Mutating a nanobody against an OmpA-like domain

The target is an OmpA-like domain-containing protein from Pseudomonadota.

Target sequence: MPGTRVDATGCELGREIELPLVNFVTDSDELLPAAAATLDAAVETLRMKPDLAIEVAGHTDSQGLEAYNQKLSQRRAETVRRYLIANGATNNLTVRGYGESEPVADNATAAGRAQNRRVVLRVVSP

Starting nanobody, numbered sequentially rather than by an antibody scheme: EVQLVESGGGLVQAGGSLRLSCVASGIIFSLDRVAWYRQPPGNERDWVATINPRGIYYADSVKGRFTVSRDNAKNTLYLQMNSLEPEDTATYYCWDMIRNIWGQGTLVTVSS

Here is the predicted structure of the unmutated complex.
Amino acid sequence: MPGTRVDATGCELGREIELPLVNFVTDSDELLPAAAATLDAAVETLRMKPDLAIEVAGHTDSQGLEAYNQKLSQRRAETVRRYLIANGATNNLTVRGYGESEPVADNATAAGRAQNRRVVLRVVSP
Amino acid sequence: EVQLVESGGGLVQAGGSLRLSCVASGIIFSLDRVAWYRQPPGNERDWVATINPRGIYYADSVKGRFTVSRDNAKNTLYLQMNSLEPEDTATYYCWDMIRNIWGQGTLVTVSS
């Protein structure tokens, strides 16, 4: 059901787990080094709730071709999924790239574009 | 350019051993978050083992038979494979998790 709150020990989060600082090199699926701490914390959360089914949702800003951004967002989500599995997540993890279709900030500004370049974990009912 | 190069694969009889190497070249970087994967013929890549700052972790199918070690001075990760079985036949890859780069792979064939 909607809205699960969790504490720092990795209990269930709400319907969506944000991954702050999980950013990528521009136009790439290479992670920036700061992403490791956030992803490792996400693994700990997922290990506490192995029955959650999770969609790894990738997003881009609006620069470039929409078809290219769709593929880039898919690759970014795949990178995050692979990281989580390799570091101990046993959950059912699916991947979906959304390209530029779900902005959270203004694509007209560099700061907004940086916020749109993101990956989120969405809880999907089993 | 940063590259990972696997080596050490080959043909070996069941019960034998091989040691694979994954050498990082190019810009100096730490081998602190790297995984071994394998791709059996006609199948998807399967996770084999991970080294990260918390430790070294193995897939159940290889626990007790495979050991990961690292030589930071040589920028090299090793996969020691003992008690090999025909089911271990695959192309073995190393993967740098942060840079999202893969080696070209090294083929291991285990015969009966």

Every structure and outcome here is predicted by computer, and none is measured.

Problem: How does the binder fare with N100->G in CDR3?

Solution: It ranks far worse than the starting design, which remains the reference, or best design so far. N100 lies against the target's D29 and T79 and hydrogen bonds to both. Glycine has no side chain to do this and may loosen the loop. The mutant has no reliable predicted pose.

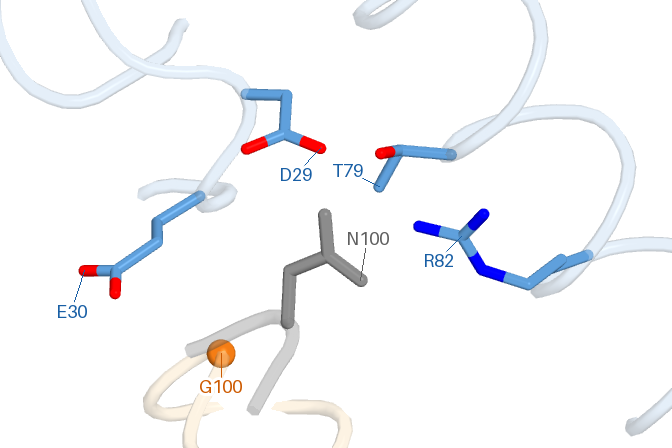
N100->G near the target's D29, T79 and R82, with the old side chain gray, the new one orange and target residues blue. These views use one predicted model apiece and draw its polar contacts as dashes; some don't hold up in repeat predictions, and the text doesn't count them.

Problem: What does I98->M do in CDR3?

Solution: This mutant ranks better and becomes the reference. Both residues make a backbone-to-backbone hydrogen bond with the target's L31 and rest against L31 and A36. Methionine also reaches P33, so its longer, unbranched chain probably covers this nonpolar patch more fully.

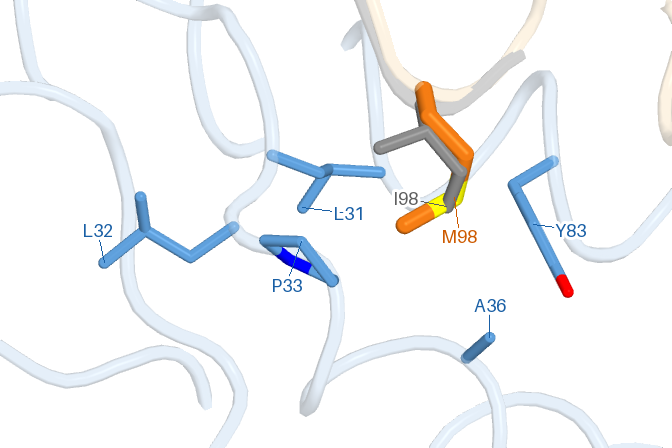
I98->M with the target's L31, P33 and A36.

Problem: What comes of T50->S + R54->Y in CDR2?

Solution: The pair ranks better, and both mutations are carried forward. Serine keeps threonine's hydrogen bond to the backbone of the target's A86. R54 has a salt bridge with the target's E44 but sits near the like charge of its R47, whereas tyrosine leans on D40. The binder's W47 gains contact with I85, while its R33 slips off A36. Less bulk at 50 or less repulsion at 54 could help, but the effects cannot be separated.

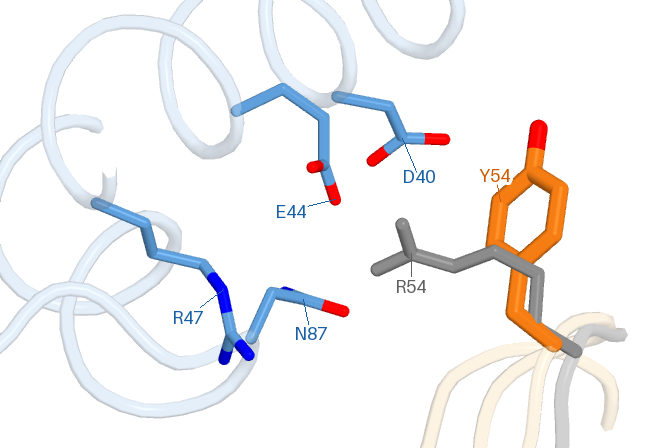
R54->Y with the target's D40, E44 and R47.

Problem: How does N52->T in CDR2 compare?

Solution: It ranks worse than the reference. N52 hydrogen bonds to the target's N87, while threonine only grazes A86 and N87, apparently too short to make the bond. The binder's M97 loses its contact with N87 too.

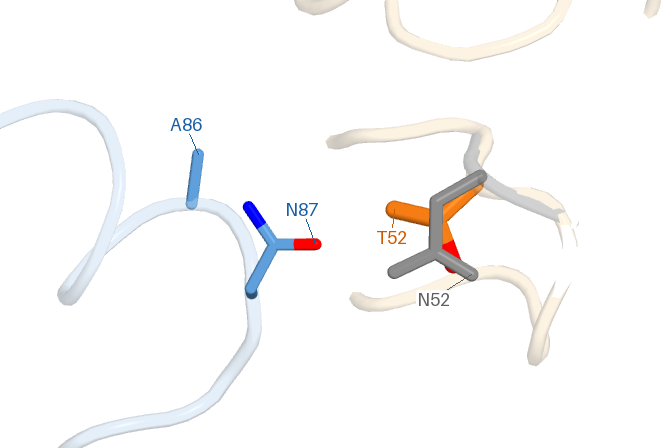
N52->T beside the target's A86 and N87.

Problem: Where does M97->L in CDR3 land?

Solution: Far worse than the reference. M97 stretches across Y83, A86 and N87 on a target helix. Leucine keeps only Y83, and the binder's W95 loses touch with that ring. Both side chains are hydrophobic, so methionine's reach and flexibility are the likely difference.

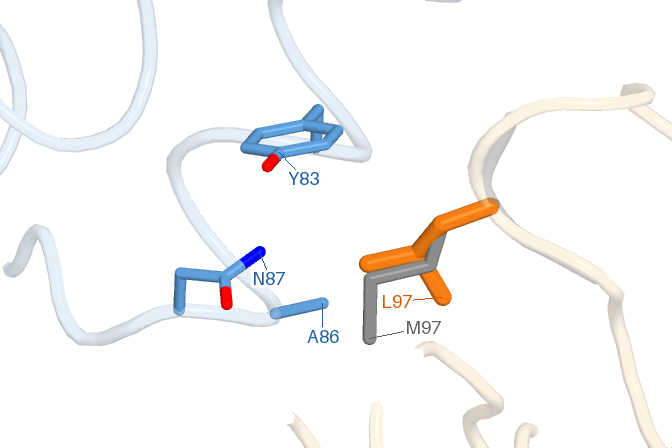
M97->L against the target's Y83, A86 and N87.

Problem: What happens with N100->D?

Solution: The mutant ranks worse. In the reference, N100 hydrogen bonds to the target's D29, T79 and R82. Aspartate keeps the bond to T79 and forms a salt bridge with R82, but it cannot donate a hydrogen bond to D29 and puts a negative charge beside it. That cost seems to outweigh the bridge.

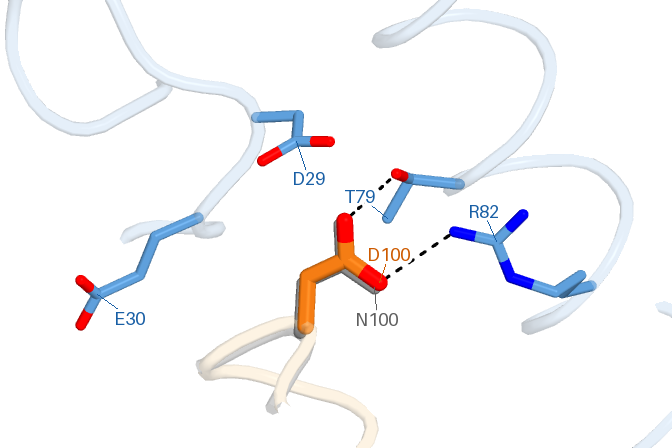
N100->D among the target's D29, T79 and R82.

Problem: What is the effect of S50->L?

Solution: The design ranks far worse, with no dependable placement on the target. S50 sits against the target's A86 and hydrogen bonds to its backbone. Leucine lacks the hydroxyl and is probably too bulky for the space.

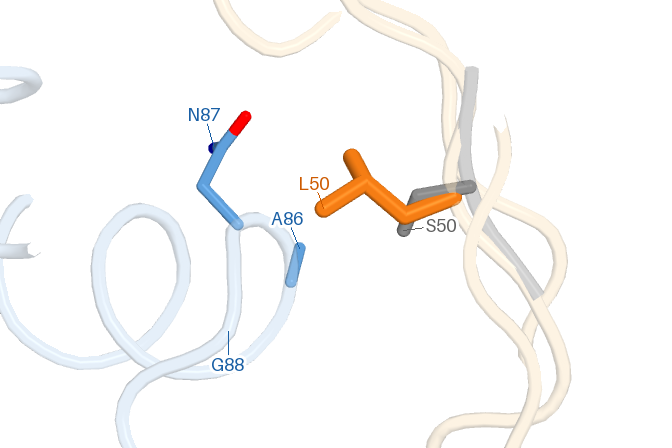
S50->L, overlaid on the reference pose, near the target's A86 and N87.

Problem: How about R33->Y + S50->Y, in CDR1 and CDR2?

Solution: Together they rank far worse, and the prediction settles on no clear pose. The binder gives up R33, which forms a salt bridge with the target's D40 and hydrogen bonds to Y83, and puts a large ring where serine meets A86. Lost charge, crowding or both could be responsible.

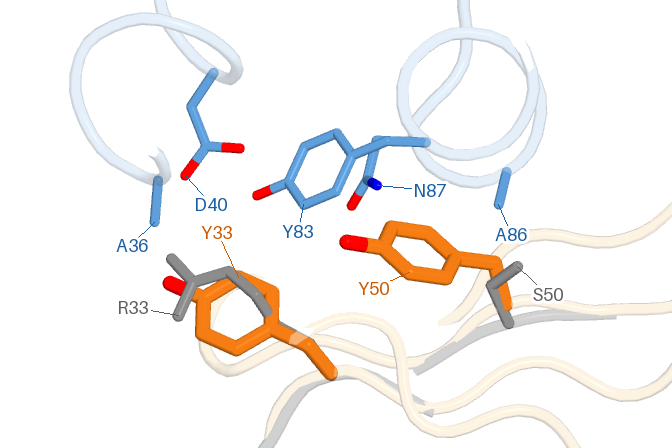
R33->Y + S50->Y, overlaid on the reference pose, with the target's D40, Y83 and A86.

Problem: How does N100->S rank?

Solution: Better, and it becomes the new reference. Serine gives up asparagine's hydrogen bonds to the target's T79 and R82 but keeps the one to D29. The binder's W95 now reaches T79, while its R99 drifts from E30. A small, neutral donor may satisfy D29 while leaving room for the tryptophan. This would also fit the results for glycine and aspartate, whose substitution removes the donor.

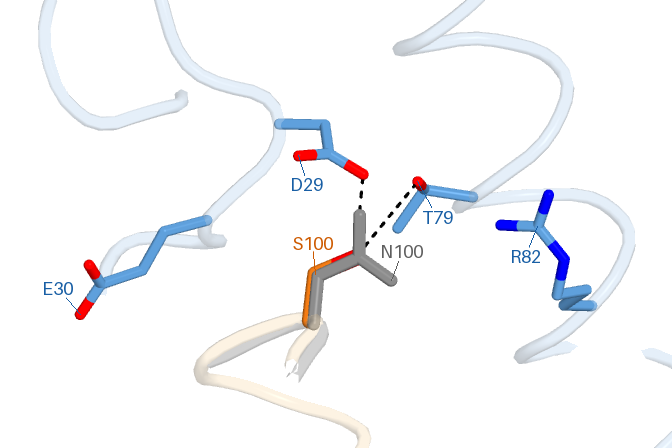
N100->S with the target's D29, T79 and R82.

Problem: What follows from Y54->K?

Solution: The ranking is about level, so the reference keeps tyrosine. Lysine trades tyrosine's contact with the target's D40 for a salt bridge with E44. The two arrangements appear to be worth roughly the same.

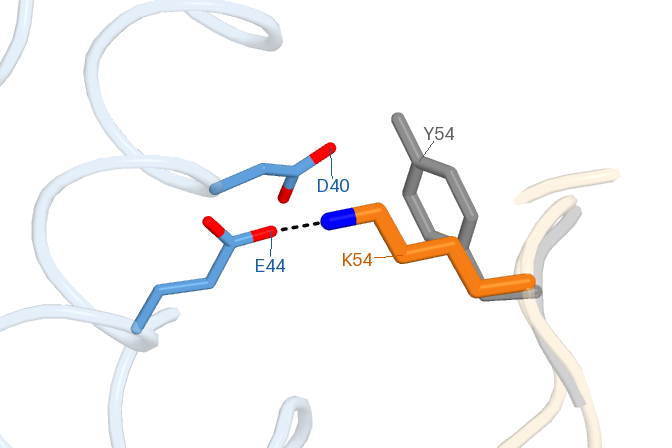
Y54->K near the target's D40 and E44.

Problem: What does S50->T + M98->I do to the design?

Solution: Restoring these two starting residues ranks worse. Threonine contacts the target's A86 as serine does. Isoleucine holds on to L31 but loses P33 and A36, and the binder's M97 comes away from A86. A new hydrogen bond from Y54 to the target's D40 and renewed contact between R99 and E30 do not compensate. The loss at 98 agrees with the earlier single mutant, though threonine may contribute.

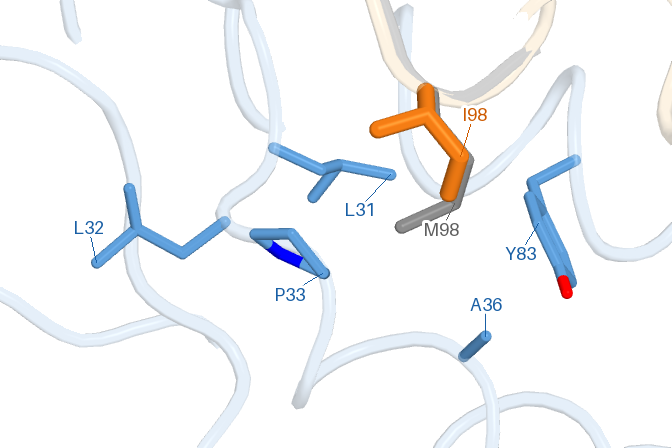
M98->I with the target's L31, P33 and A36.

Problem: And M97->F + M98->I, side by side in CDR3?

Solution: This combination ranks far worse. Phenylalanine touches the target's Y83, A86 and N87, just as methionine does, but isoleucine retains only the backbone bond to L31 and loses the nonpolar contacts. The rigid ring might displace its neighbour, although neither mutation can be blamed alone.

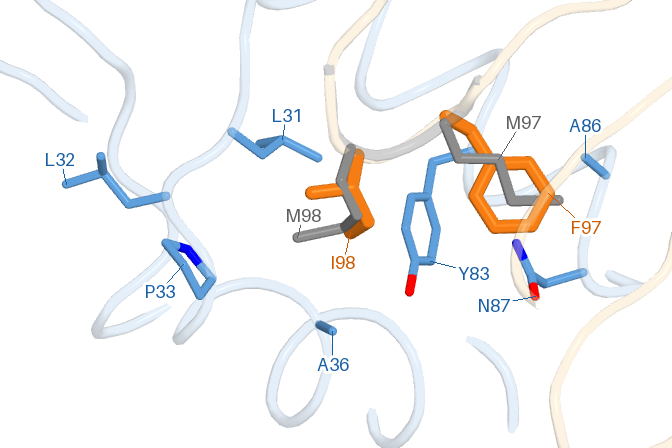
M97->F + M98->I with the target's L31, P33, A36, Y83, A86 and N87.

Problem: What does R33->Y do by itself?

Solution: It ranks worse. Tyrosine lies against the target's A36, D40 and Y83 and hydrogen bonds to D40, but arginine's salt bridge to D40 and hydrogen bond to Y83 are gone. The charge pairing seems more valuable here than extra surface contact.

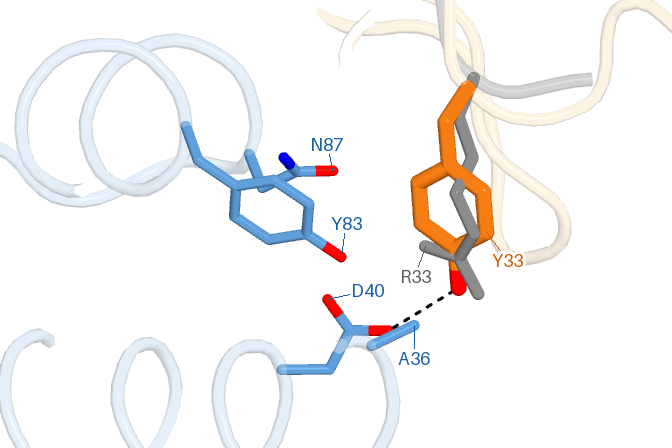
R33->Y among the target's A36, D40 and Y83.

Problem: How does the binder respond to R33->N + Y57->W, in CDR1 and CDR2?

Solution: It drops to a far worse rank. The short, neutral asparagine makes no lasting contact, leaving the target's D40 and Y83 without their arginine partner. Position 57 only brushes the target around A86 with either ring, and the binder's M97 loses N87. Losing arginine is the likelier cause, but the tryptophan is not tested alone.

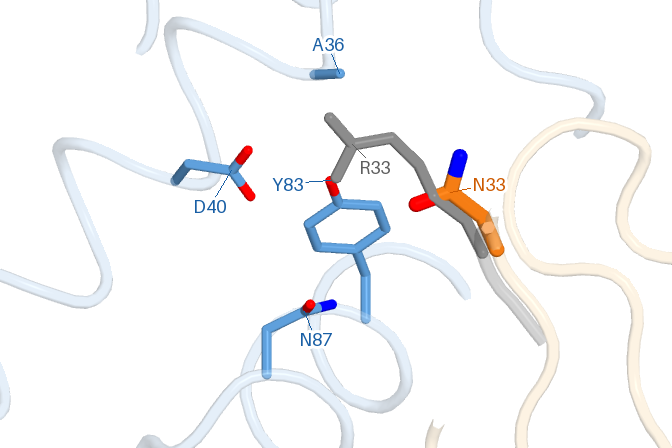
R33->N near the target's D40 and Y83.

Problem: What is the result of R33->Y + R99->E?

Solution: The mutant ranks far worse and has no trustworthy pose. R33->Y alone, which removes the salt bridge to the target's D40, costs less, so the glutamate appears to add to the damage. R99 hardly meets the target's E30, but a negative charge here could be repelled by E30 and neighbouring D29.

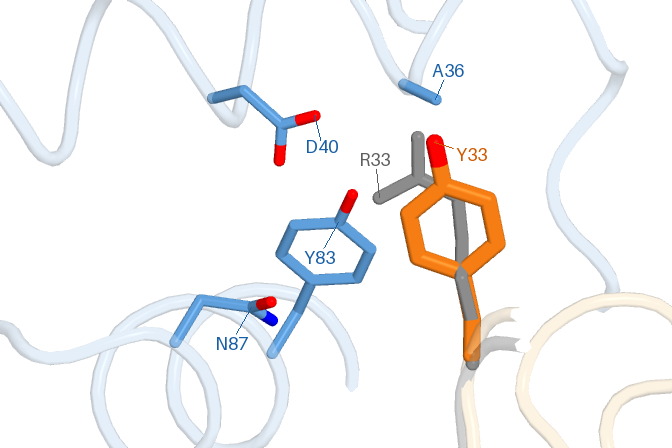
R33->Y, overlaid on the reference pose, with the target's D40 and Y83.

Problem: Where does N52->S + M97->T place?

Solution: It ranks far worse than the reference. Serine loses the hydrogen bond to the target's N87, and threonine touches Y83 without reaching A86 or N87. The binder's Y57 picks up N87 and G88, and its M98 picks up Y83, without rescuing the design. Both losses echo the single mutants at these positions, suggesting that each needs its reach.

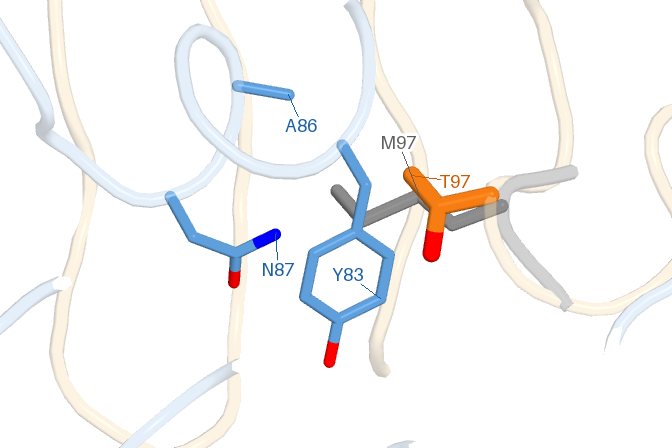
M97->T against the target's Y83, A86 and N87.

Problem: What difference does R99->K make?

Solution: The rank is essentially unchanged, and arginine stays. Lysine settles against the target's E30 and forms a salt bridge, where arginine only skims it. The contacts do not explain why this brings no gain.

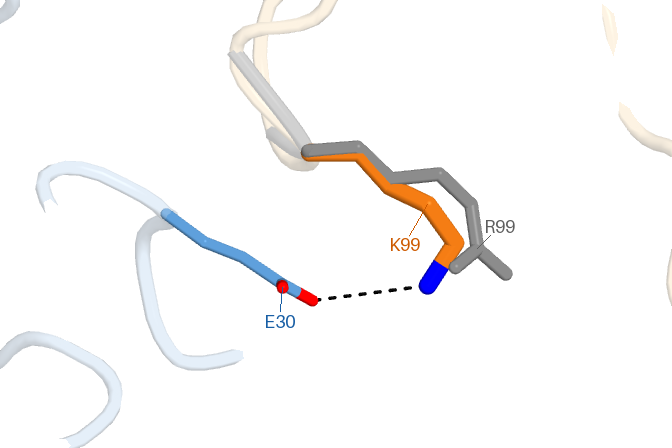
R99->K beside the target's E30.

Problem: How does S50->L fare now that the reference carries S100?

Solution: Once again it ranks far worse, with no convincing pose. The change in CDR3 does not appear to make room for leucine against the target's A86, or to make up for serine's lost hydrogen bond.

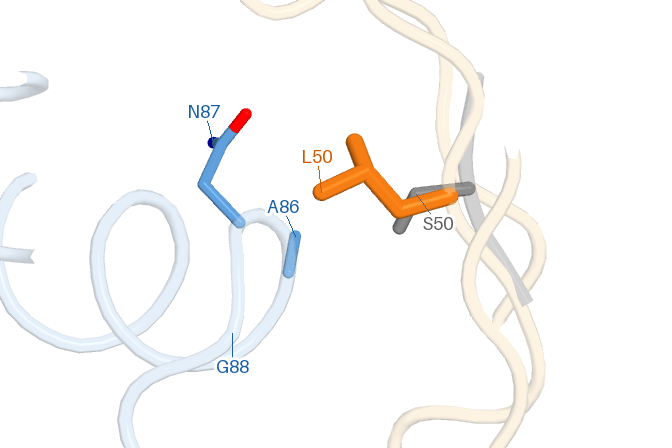
S50->L, overlaid on the reference pose, beside the target's A86 and N87.

The best design overall carries T50->S + R54->Y + I98->M + N100->S. It ranks far better than the start, and its interface is predicted with confidence.

Final sequence: EVQLVESGGGLVQAGGSLRLSCVASGIIFSLDRVAWYRQPPGNERDWVASINPYGIYYADSVKGRFTVSRDNAKNTLYLQMNSLEPEDTATYYCWDMMRSIWGQGTLVTVSS

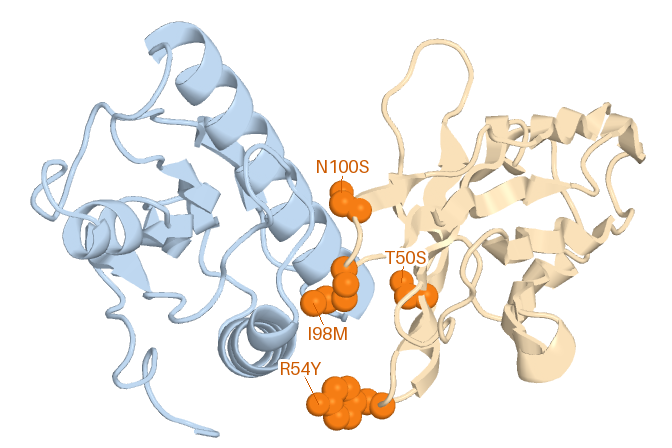
The final complex, with the target pale blue, the binder pale orange and side chains that differ from the start as orange spheres.

The predictions favor a binder that covers the target's helix from T79 to N87, the helical residues P33, A36 and D40, and the loop from D29 to L31. In CDR3, they favor flexible methionines at 97, across the target's Y83, A86 and N87, and at 98, over L31, P33 and A36. The binder's Y37, W47, W95 and W102 provide aromatic cover around the target's R82 and A86, though none of them is varied here.

The preferred polar residues are specific. The binder does best with arginine at 33 for the target's D40 and Y83, asparagine at 52 for N87, a small hydroxyl at 50 for the backbone of A86, and serine at 100 as a neutral donor to D29. There is more freedom at 54, where tyrosine and lysine rank alike, and at 99, where arginine and lysine do.

The predictions argue against bulk at 50, shorter side chains at 52, branched ones at 97 and 98, losing the positive charge at 33, glycine at 100, and negative charge near the target's D29 and E30. An added salt bridge is not enough by itself: none of the mutants that gains one ranks better than its reference.